Engineer: The target is a NUDIX domain-containing protein from Paracoccaceae.

Target sequence: MAFLRGMIFRPRALQTGVICLREGPQGPEVLLVRTLDTGRWIIPKGWPMDGKTLAEAAEIEAWEEAGATGRMMPGEFARIPSNKRRNDGLEVPTDLAIFVMTDTQLTEDYPEAGRRERQMWPIDLAARRADVEALGEVIGTLRDRLDGGRPAG

Starting minibinder: MTNKELFNRLVKYFQSEFGLKKISKKLYKKFEKAFLKMIKDGTLTFEDFLSKITTLAADADDAGDEMIKVN

The predicted pose of the binder on its target:
Amino acid sequence: MAFLRGMIFRPRALQTGVICLREGPQGPEVLLVRTLDTGRWIIPKGWPMDGKTLAEAAEIEAWEEAGATGRMMPGEFARIPSNKRRNDGLEVPTDLAIFVMTDTQLTEDYPEAGRRERQMWPIDLAARRADVEALGEVIGTLRDRLDGGRPAG
Amino acid sequence: MTNKELFNRLVKYFQSEFGLKKISKKLYKKFEKAFLKMIKDGTLTFEDFLSKITTLAADADDAGDEMIKVN
């Protein structure tokens, strides 16, 4: 009883997602998938999976939702709010943990093929097209890091 | 305090935070599984457990399931 008394903690749910990068003819590109209901562009994402890390779950979501495979960068890149509403009307505060995949390759035959549009976007356009400002800011931060981290010559 | 008593108190805290008078039997069992795993792994904290069960609740498909009252 006393252990819980006076505690202030507002619990939050957690999702995991991945920014899939590929080098394109005009610079880096990011994979977005389009929601069927609102036509918004998002990154592949889903709920955590038992027995898997968040990065592993995000990698699986990239494959299942978008047919994307590649090399996962070590470590969580960012975390943003992404609140959820259940069918019964309960609003659940939710965070989205964001990982990065590099050297992304797209396959035509994958589990959810044909259910949603997928597209590689030049990274500046992806930042502007993302469905929420916070996601666009994360993509922009990634772009800046890629530019600032390029070796000379 | 027993582990079962602690578990039920943590679930009641979750219920209070979300205004829930009852919770589905499926969800209660998922919460219990997560609790026991965190006990076994030595990773149980108040905040980590509550975040885990909030995630389980957000993901749940428990429409039509039996609803229970936590003692």
């Amino acid at each position: 009883m006393a252990f819980l008394r006076g505690m202030i903690f507002r619990p939050r749910a957690l999702q995991t997602g991945v920014i899939c990068l590929r080098e394109g003819p005009q610079g880096p590109e990011v994979l977005l998938v389009r929601t069927l209901d609102t036509g918004r562009w998002i990154i592949p994402k889903g709920w955590p999976m038992d027995g898997k890390t968040l990065a592993e779950a995000a990698e699986i979501e990239a494959w299942e939702e978008a047919g994307a495979t590649g090399r996962m960068m070590p470590g969580e890149f960012a975390r943003i709010p992404s609140n959820k509403r259940r069918n019964d009307g309960l609003e659940v505060p939710t965070d989205l943990a964001i990982f990065v995949m590099t050297d992304t390759q797209l396959t035509e035959d994958y589990p959810e093929a044909g259910r949603r549009e997928r597209q590689m976007w030049p990274i500046d356009l992806a930042a502007r097209r993302a469905d929420v400002e916070a996601l666009g800011e994360v993509i922009g931060t990634l772009r800046d890091r890629l530019d600032g981290g390029r070796p000379a010559g | 305090m027993t582990n079962k008593e602690l578990f039920n108190r943590l679930v009641k805290y979750f219920q209070s935070e979300f205004g829930l008078k009852k919770i589905s039997k499926k969800l209660y069992k998922k919460f219990e599984k997560a609790f026991l795993k965190m006990i076994k792994d030595g990773t149980l904290t108040f905040e980590d457990f509550l975040s885990k069960i909030t995630t389980l609740a957000a993901d749940a498909d428990d429409a039509g399931d039996e609803m229970i009252k936590v003692n």

Analyst: All structures and outcomes here are model predictions, untested by experiment.

Engineer: Does the binder gain or lose affinity with alanine 58 to leucine?

Analyst: It loses a great deal of predicted affinity. Ala58, on binder helix 3, sits against the target's Trp47 and Val92. The variant cannot be placed reliably, perhaps because a branched side chain crowds that spot.

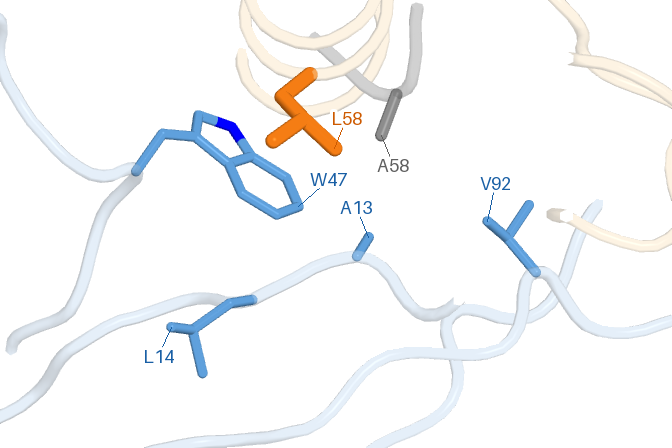
Alanine 58 to leucine, old side chain gray and new orange, with target Ala13, Leu14, Trp47 and Val92 in blue. Throughout, dashed lines are the polar contacts of just the one model drawn; some don't hold up in repeat predictions, and the text doesn't count them.

Engineer: Would threonine 54 to methionine be worth keeping?

Analyst: No, predicted binding declines. Thr54, also on helix 3, nestles against target Pro11, Arg12 and Ala13. Methionine yields no dependable pose and may be too long there.

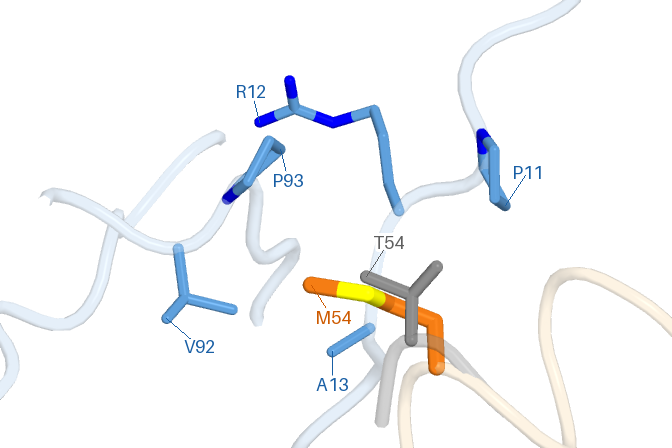
Threonine 54 to methionine, with target Pro11, Arg12 and Ala13.

Engineer: With glutamate 47 to tryptophan and alanine 57 to tyrosine, is the complex more or less stable?

Analyst: Less stable, as modelled. On helix 3, Glu47 touches target Phe9, and the Ala57 backbone hydrogen-bonds to target Arg86. The variant's placement is uncertain, and neither bulky replacement can be blamed alone.

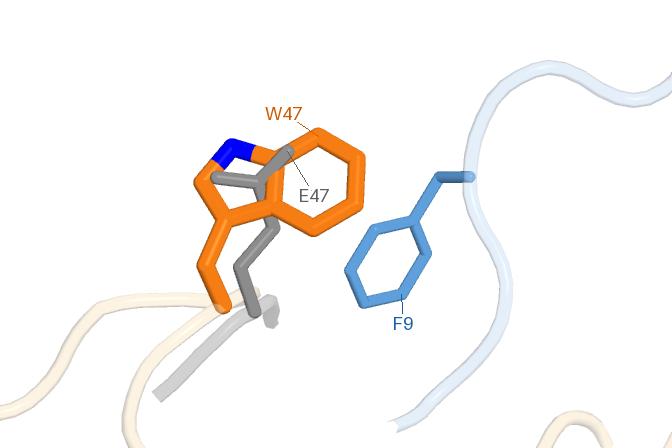
Glutamate 47 to tryptophan, beside target Phe9.

Engineer: Would phenylalanine 46 to tyrosine raise or lower binding?

Analyst: Neither, by prediction, so phenylalanine stays. This helix 3 ring keeps target Leu4 and Met7 while trading Phe9 for Phe3, and binder Ser51 gains a hydrogen bond to the target's Arg12 backbone. Either aromatic seems to suit this greasy patch.

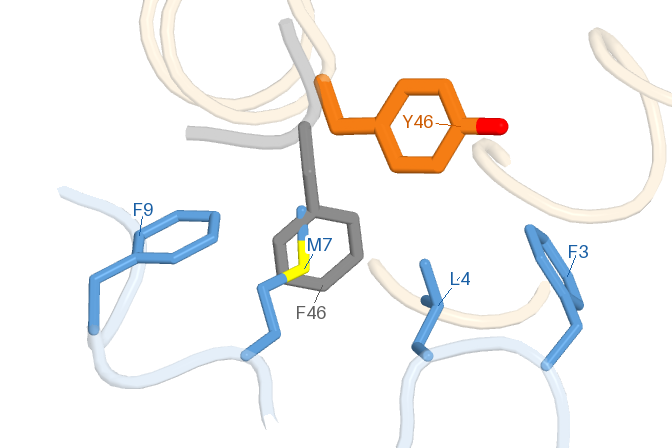
Phenylalanine 46 to tyrosine, with target Phe3, Leu4, Met7 and Phe9.

Engineer: Does threonine 55 to isoleucine, with aspartate 59 to leucine, gain or lose affinity?

Analyst: Predicted affinity falls sharply, with no trustworthy pose. Both original helix 3 residues touch target Trp47, and Thr55 also meets target Ala13 and Pro48 and hydrogen-bonds to the Leu14 backbone. Losing its hydroxyl could matter, but so could losing aspartate's charge.

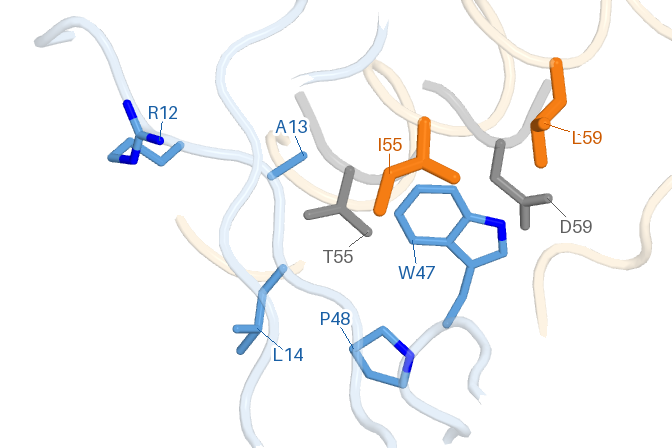
Threonine 55 to isoleucine and aspartate 59 to leucine, with target Leu14, Trp47 and Pro48.

Engineer: Are arginine 9 to glutamate and serine 51 to asparagine worth adopting together?

Analyst: No, computed binding declines steeply. Arg9, on helix 1, rests against target Met1, while Ser51, on helix 3, only grazes target Phe9 and Arg12. The variant has no settled pose, and those light contacts don't explain the drop.

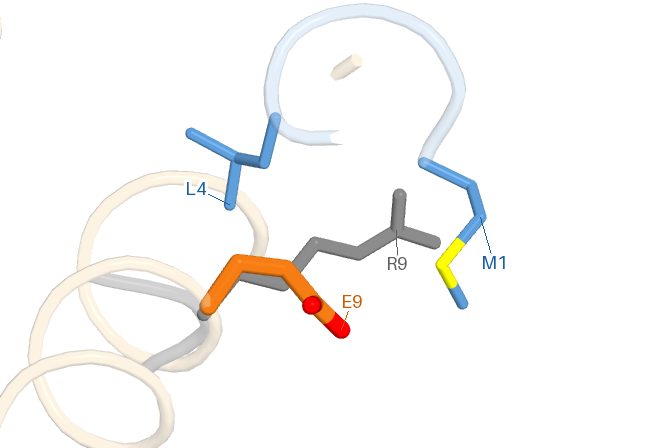
Arginine 9 to glutamate, laid onto the earlier design's pose, with target Met1 and Leu4.

Engineer: Would lysine 33 to glutamate plus glutamate 47 to tryptophan make the complex more or less stable?

Analyst: Less stable in the prediction, with unclear geometry. Lys33, on helix 2, has no lasting target contact. Both trials placing tryptophan beside target Phe9 fare worse, though neither isolates it.

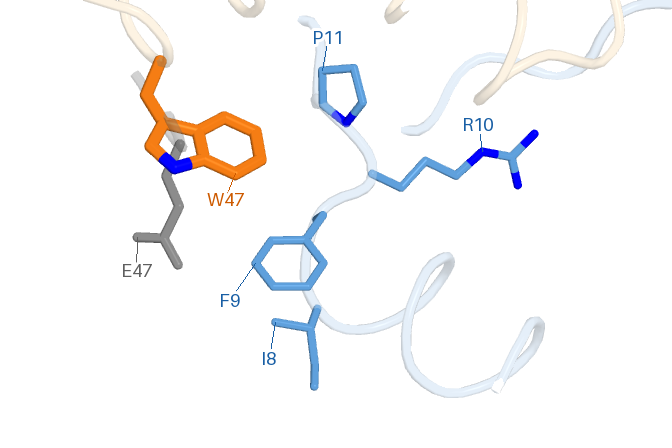
Glutamate 47 to tryptophan, with target Ile8 through Pro11.

Engineer: Should aspartate 59 to glutamate raise or lower binding?

Analyst: It is expected to raise it, giving the best design so far. Both acids touch target Trp47, and the extra methylene may fit the ring better. Binder Phe18 also gains target Val92, although binder Asp62 approaches a like charge, target Asp88.

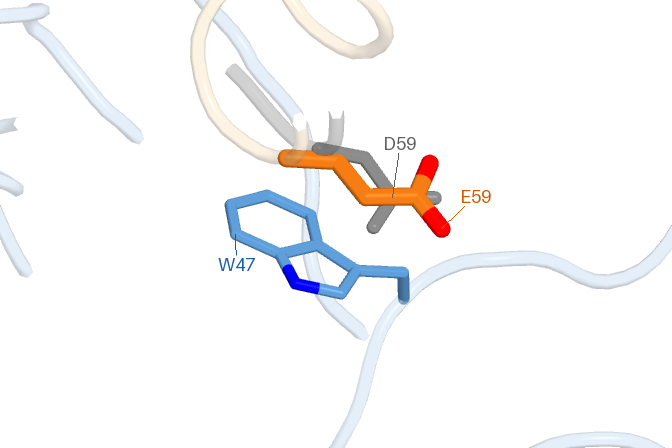
Aspartate 59 to glutamate, beside target Trp47.

Engineer: On that design, does arginine 9 to glutamate gain or lose affinity?

Analyst: It gains predicted affinity and is kept. Arginine now only brushes target Met1, whereas glutamate lies against it and hydrogen-bonds to its backbone, plausibly anchoring helix 1. Binder Tyr13 gains target Met7 and Pro11, and binder Asp62 hydrogen-bonds to target Trp47, though some contacts elsewhere lapse.

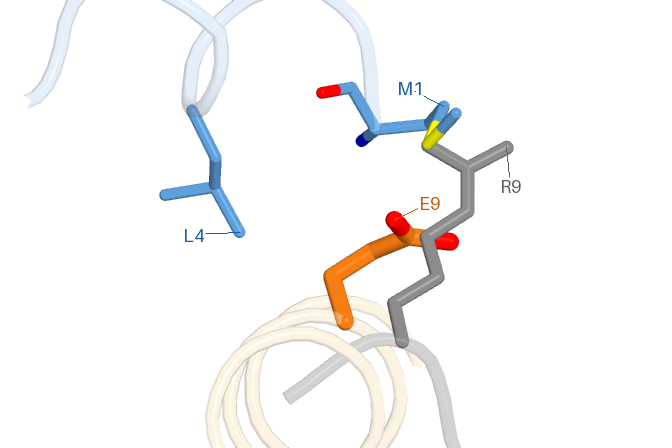
Arginine 9 to glutamate, with target Met1 and Leu4.

Engineer: Is aspartate 62 to lysine worth keeping?

Analyst: No, modelled binding is far weaker, with no reliable pose. Besides bonding to target Trp47, this helix 3 aspartate forms a salt bridge with target Lys84. Reversing the charge probably turns attraction into repulsion.

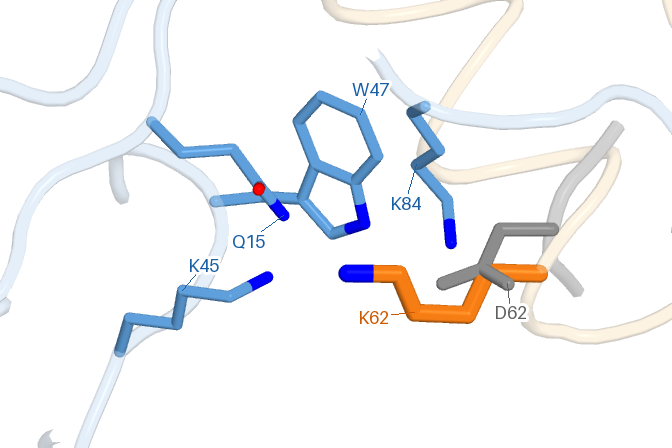
Aspartate 62 to lysine, laid onto the earlier design's pose, with target Lys45, Trp47 and Lys84.

Engineer: How does stability respond to glutamate 17 to glutamine with serine 51 to asparagine?

Analyst: The complex is predicted to be more stable, so both carry forward. Gln17, on helix 1, retains contacts with target Arg10 and Pro11. Asn51 keeps serine's hydrogen bond to the target's Arg12 backbone and adds packing against Phe9, which may help. Binder Glu9 and Asn51 fare badly together in the starting design, so their surroundings seem to matter.

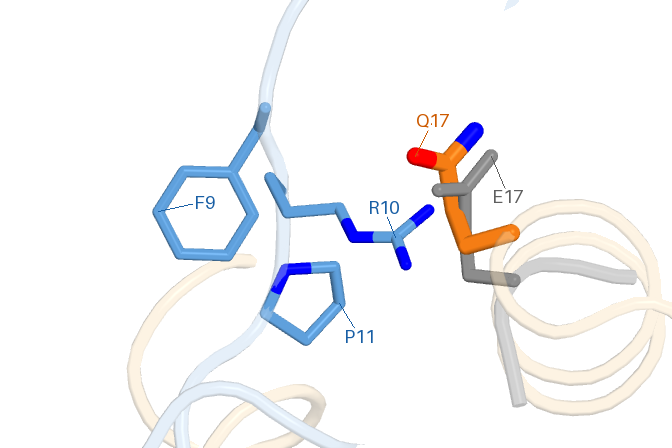
Glutamate 17 to glutamine, with target Phe9, Arg10 and Pro11.

Engineer: Relative to the best design so far, would tyrosine 13 to leucine with alanine 58 to methionine raise or lower binding?

Analyst: Lower it, the model predicts. On helix 1, leucine touches target Phe9 but gives up tyrosine's hydrogen bond to that backbone and its packing against target Leu4 and Met7. Binder Met58 reaches beyond target Trp47 to Ala13, Lys84, Arg86 and Val92, yet binder Gln17 and Phe18 lose contacts. Either mutation could be responsible.

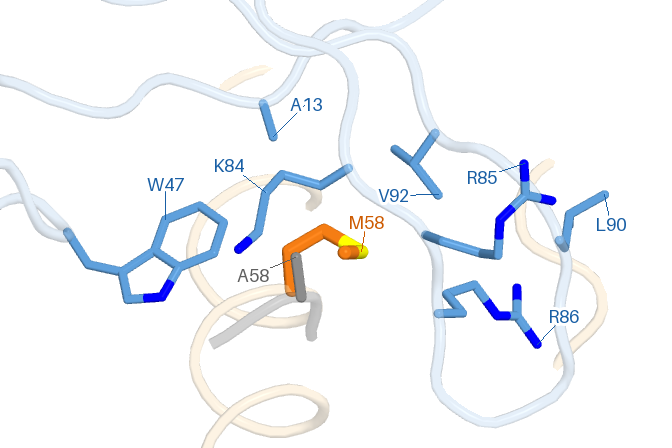
Alanine 58 to methionine, with target Ala13, Trp47, Lys84, Arg86 and Val92.

Engineer: Does alanine 57 to glycine gain or lose affinity?

Analyst: It loses computed affinity. Alanine only skims target Leu90, and glycine gains a backbone hydrogen bond to target Arg86, but binder Asp61 loses its bond to the target's Leu90 backbone. Glycine's flexibility may loosen helix 3.

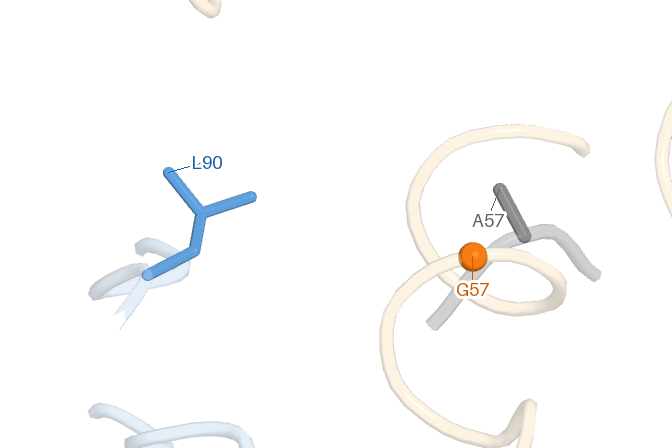
Alanine 57 to glycine, beside target Leu90.

Engineer: Would phenylalanine 18 to leucine and asparagine 51 to leucine be worth adopting?

Analyst: No, predicted binding drops heavily. On helix 1, Leu18 holds target Pro11 and Val92 but loses Arg10 and Pro93. Leu51 lies along target Arg12 to Leu14 without asparagine's hydrogen bond. Both losses may contribute.

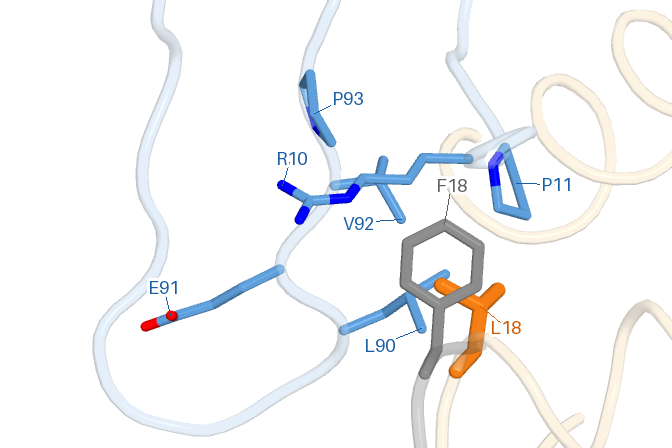
Phenylalanine 18 to leucine, with target Arg10, Pro11, Val92 and Pro93.

Engineer: Is the complex more or less stable with methionine 67 to valine?

Analyst: About equally stable in the model, so methionine stays. This loop position lets go of target Leu90, while binder Lys52 gains a salt bridge with target Asp50. The loop contact appears dispensable.

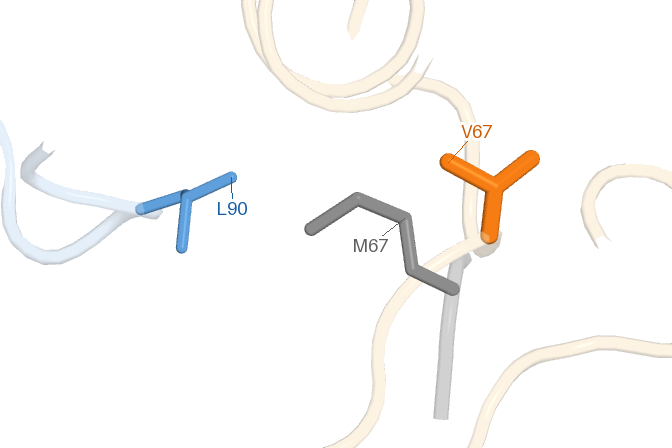
Methionine 67 to valine, with target Leu90.

Engineer: Would glutamine 17 to glutamate plus asparagine 71 to glutamine raise or lower binding?

Analyst: Neither; expected binding hardly moves, and the pair is not kept. Glu17 still touches target Pro11 but loses the backbone bond to Arg10, and loop position 71 has no steady contact either way. This hints that binder Asn51 drives the earlier paired gain, without isolating it.

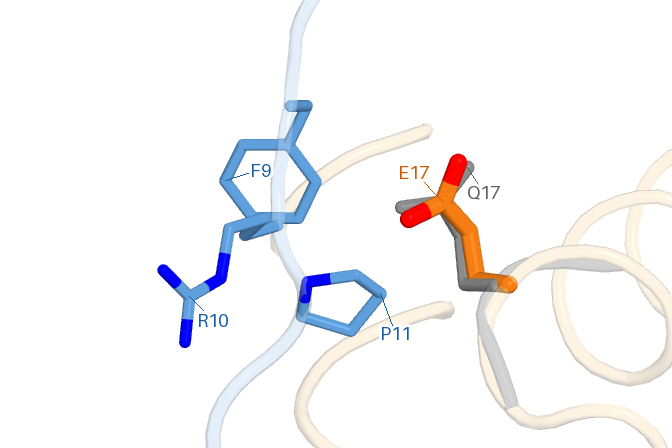
Glutamine 17 to glutamate, with target Phe9, Arg10 and Pro11.

Engineer: Does glutamate 59 to methionine gain or lose affinity?

Analyst: It loses much of its predicted affinity and has no clear pose. Methionine could in principle cover target Trp47 as glutamate does, so the acid seems important, though the contacts don't show why.

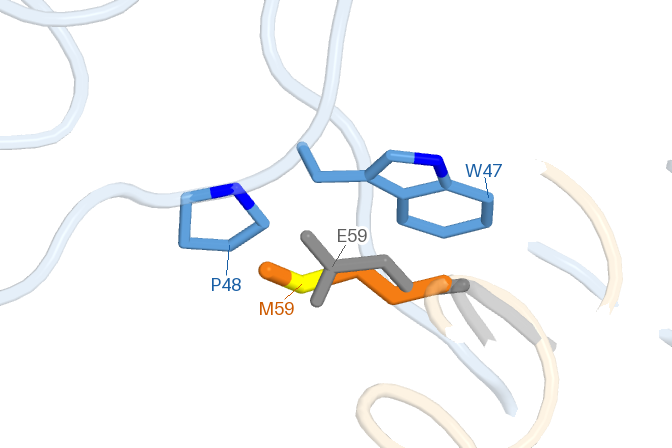
Glutamate 59 to methionine, with target Trp47 and Pro48.

Engineer: Is threonine 54 to valine worth keeping?

Analyst: No, modelled binding declines. Valine retains target Pro11, Arg12 and Ala13 but loses Val92, and binder Met67 leaves target Leu90. The two side chains are similar in size, so threonine's hydroxyl may matter, although no hydrogen bond to the target appears.

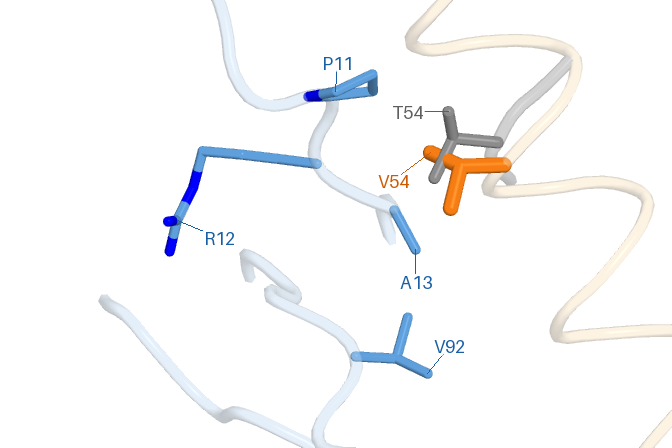
Threonine 54 to valine, with target Pro11, Arg12, Ala13 and Val92.

Engineer: Which design is best overall?

Analyst: The one combining arginine 9 to glutamate, glutamate 17 to glutamine, serine 51 to asparagine and aspartate 59 to glutamate. It is predicted to bind far better than the start, with a confidently modelled interface.

Its sequence: MTNKELFNELVKYFQSQFGLKKISKKLYKKFEKAFLKMIKDGTLTFEDFLNKITTLAAEADDAGDEMIKVN

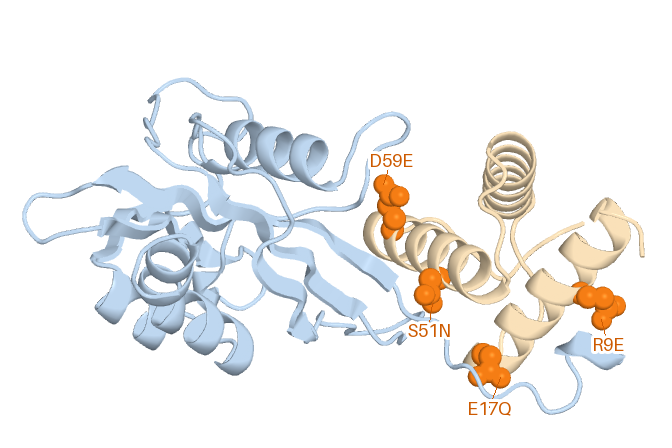
The final complex, target pale blue and binder pale orange, with side chains that differ from the start as orange spheres.

Engineer: What does this target want from a binder?

Analyst: The predictions favor aromatic packing combined with hydrogen bonds to the target's backbone. On binder helix 1, that means Glu9 at target Met1, Tyr13 bonding to target Phe9, and Phe18 against target Pro11 and Pro93. On helix 3, they favor Asn51 and Thr55 bonding to target Arg12 and Leu14, threonine at 54, and alanines at 57 and 58. Acids suit 59 and 62, beside target Trp47, with Asp62 also pairing with target Lys84. Support for binder positions 13, 18, 51 and 55 comes only from paired mutations.

Binder positions 17, 46 and 67 appear more tolerant. The predictions argue against bulk at 54 or 58, valine at 54, glycine at 57, hydrophobic side chains at 59 and positive charge at 62.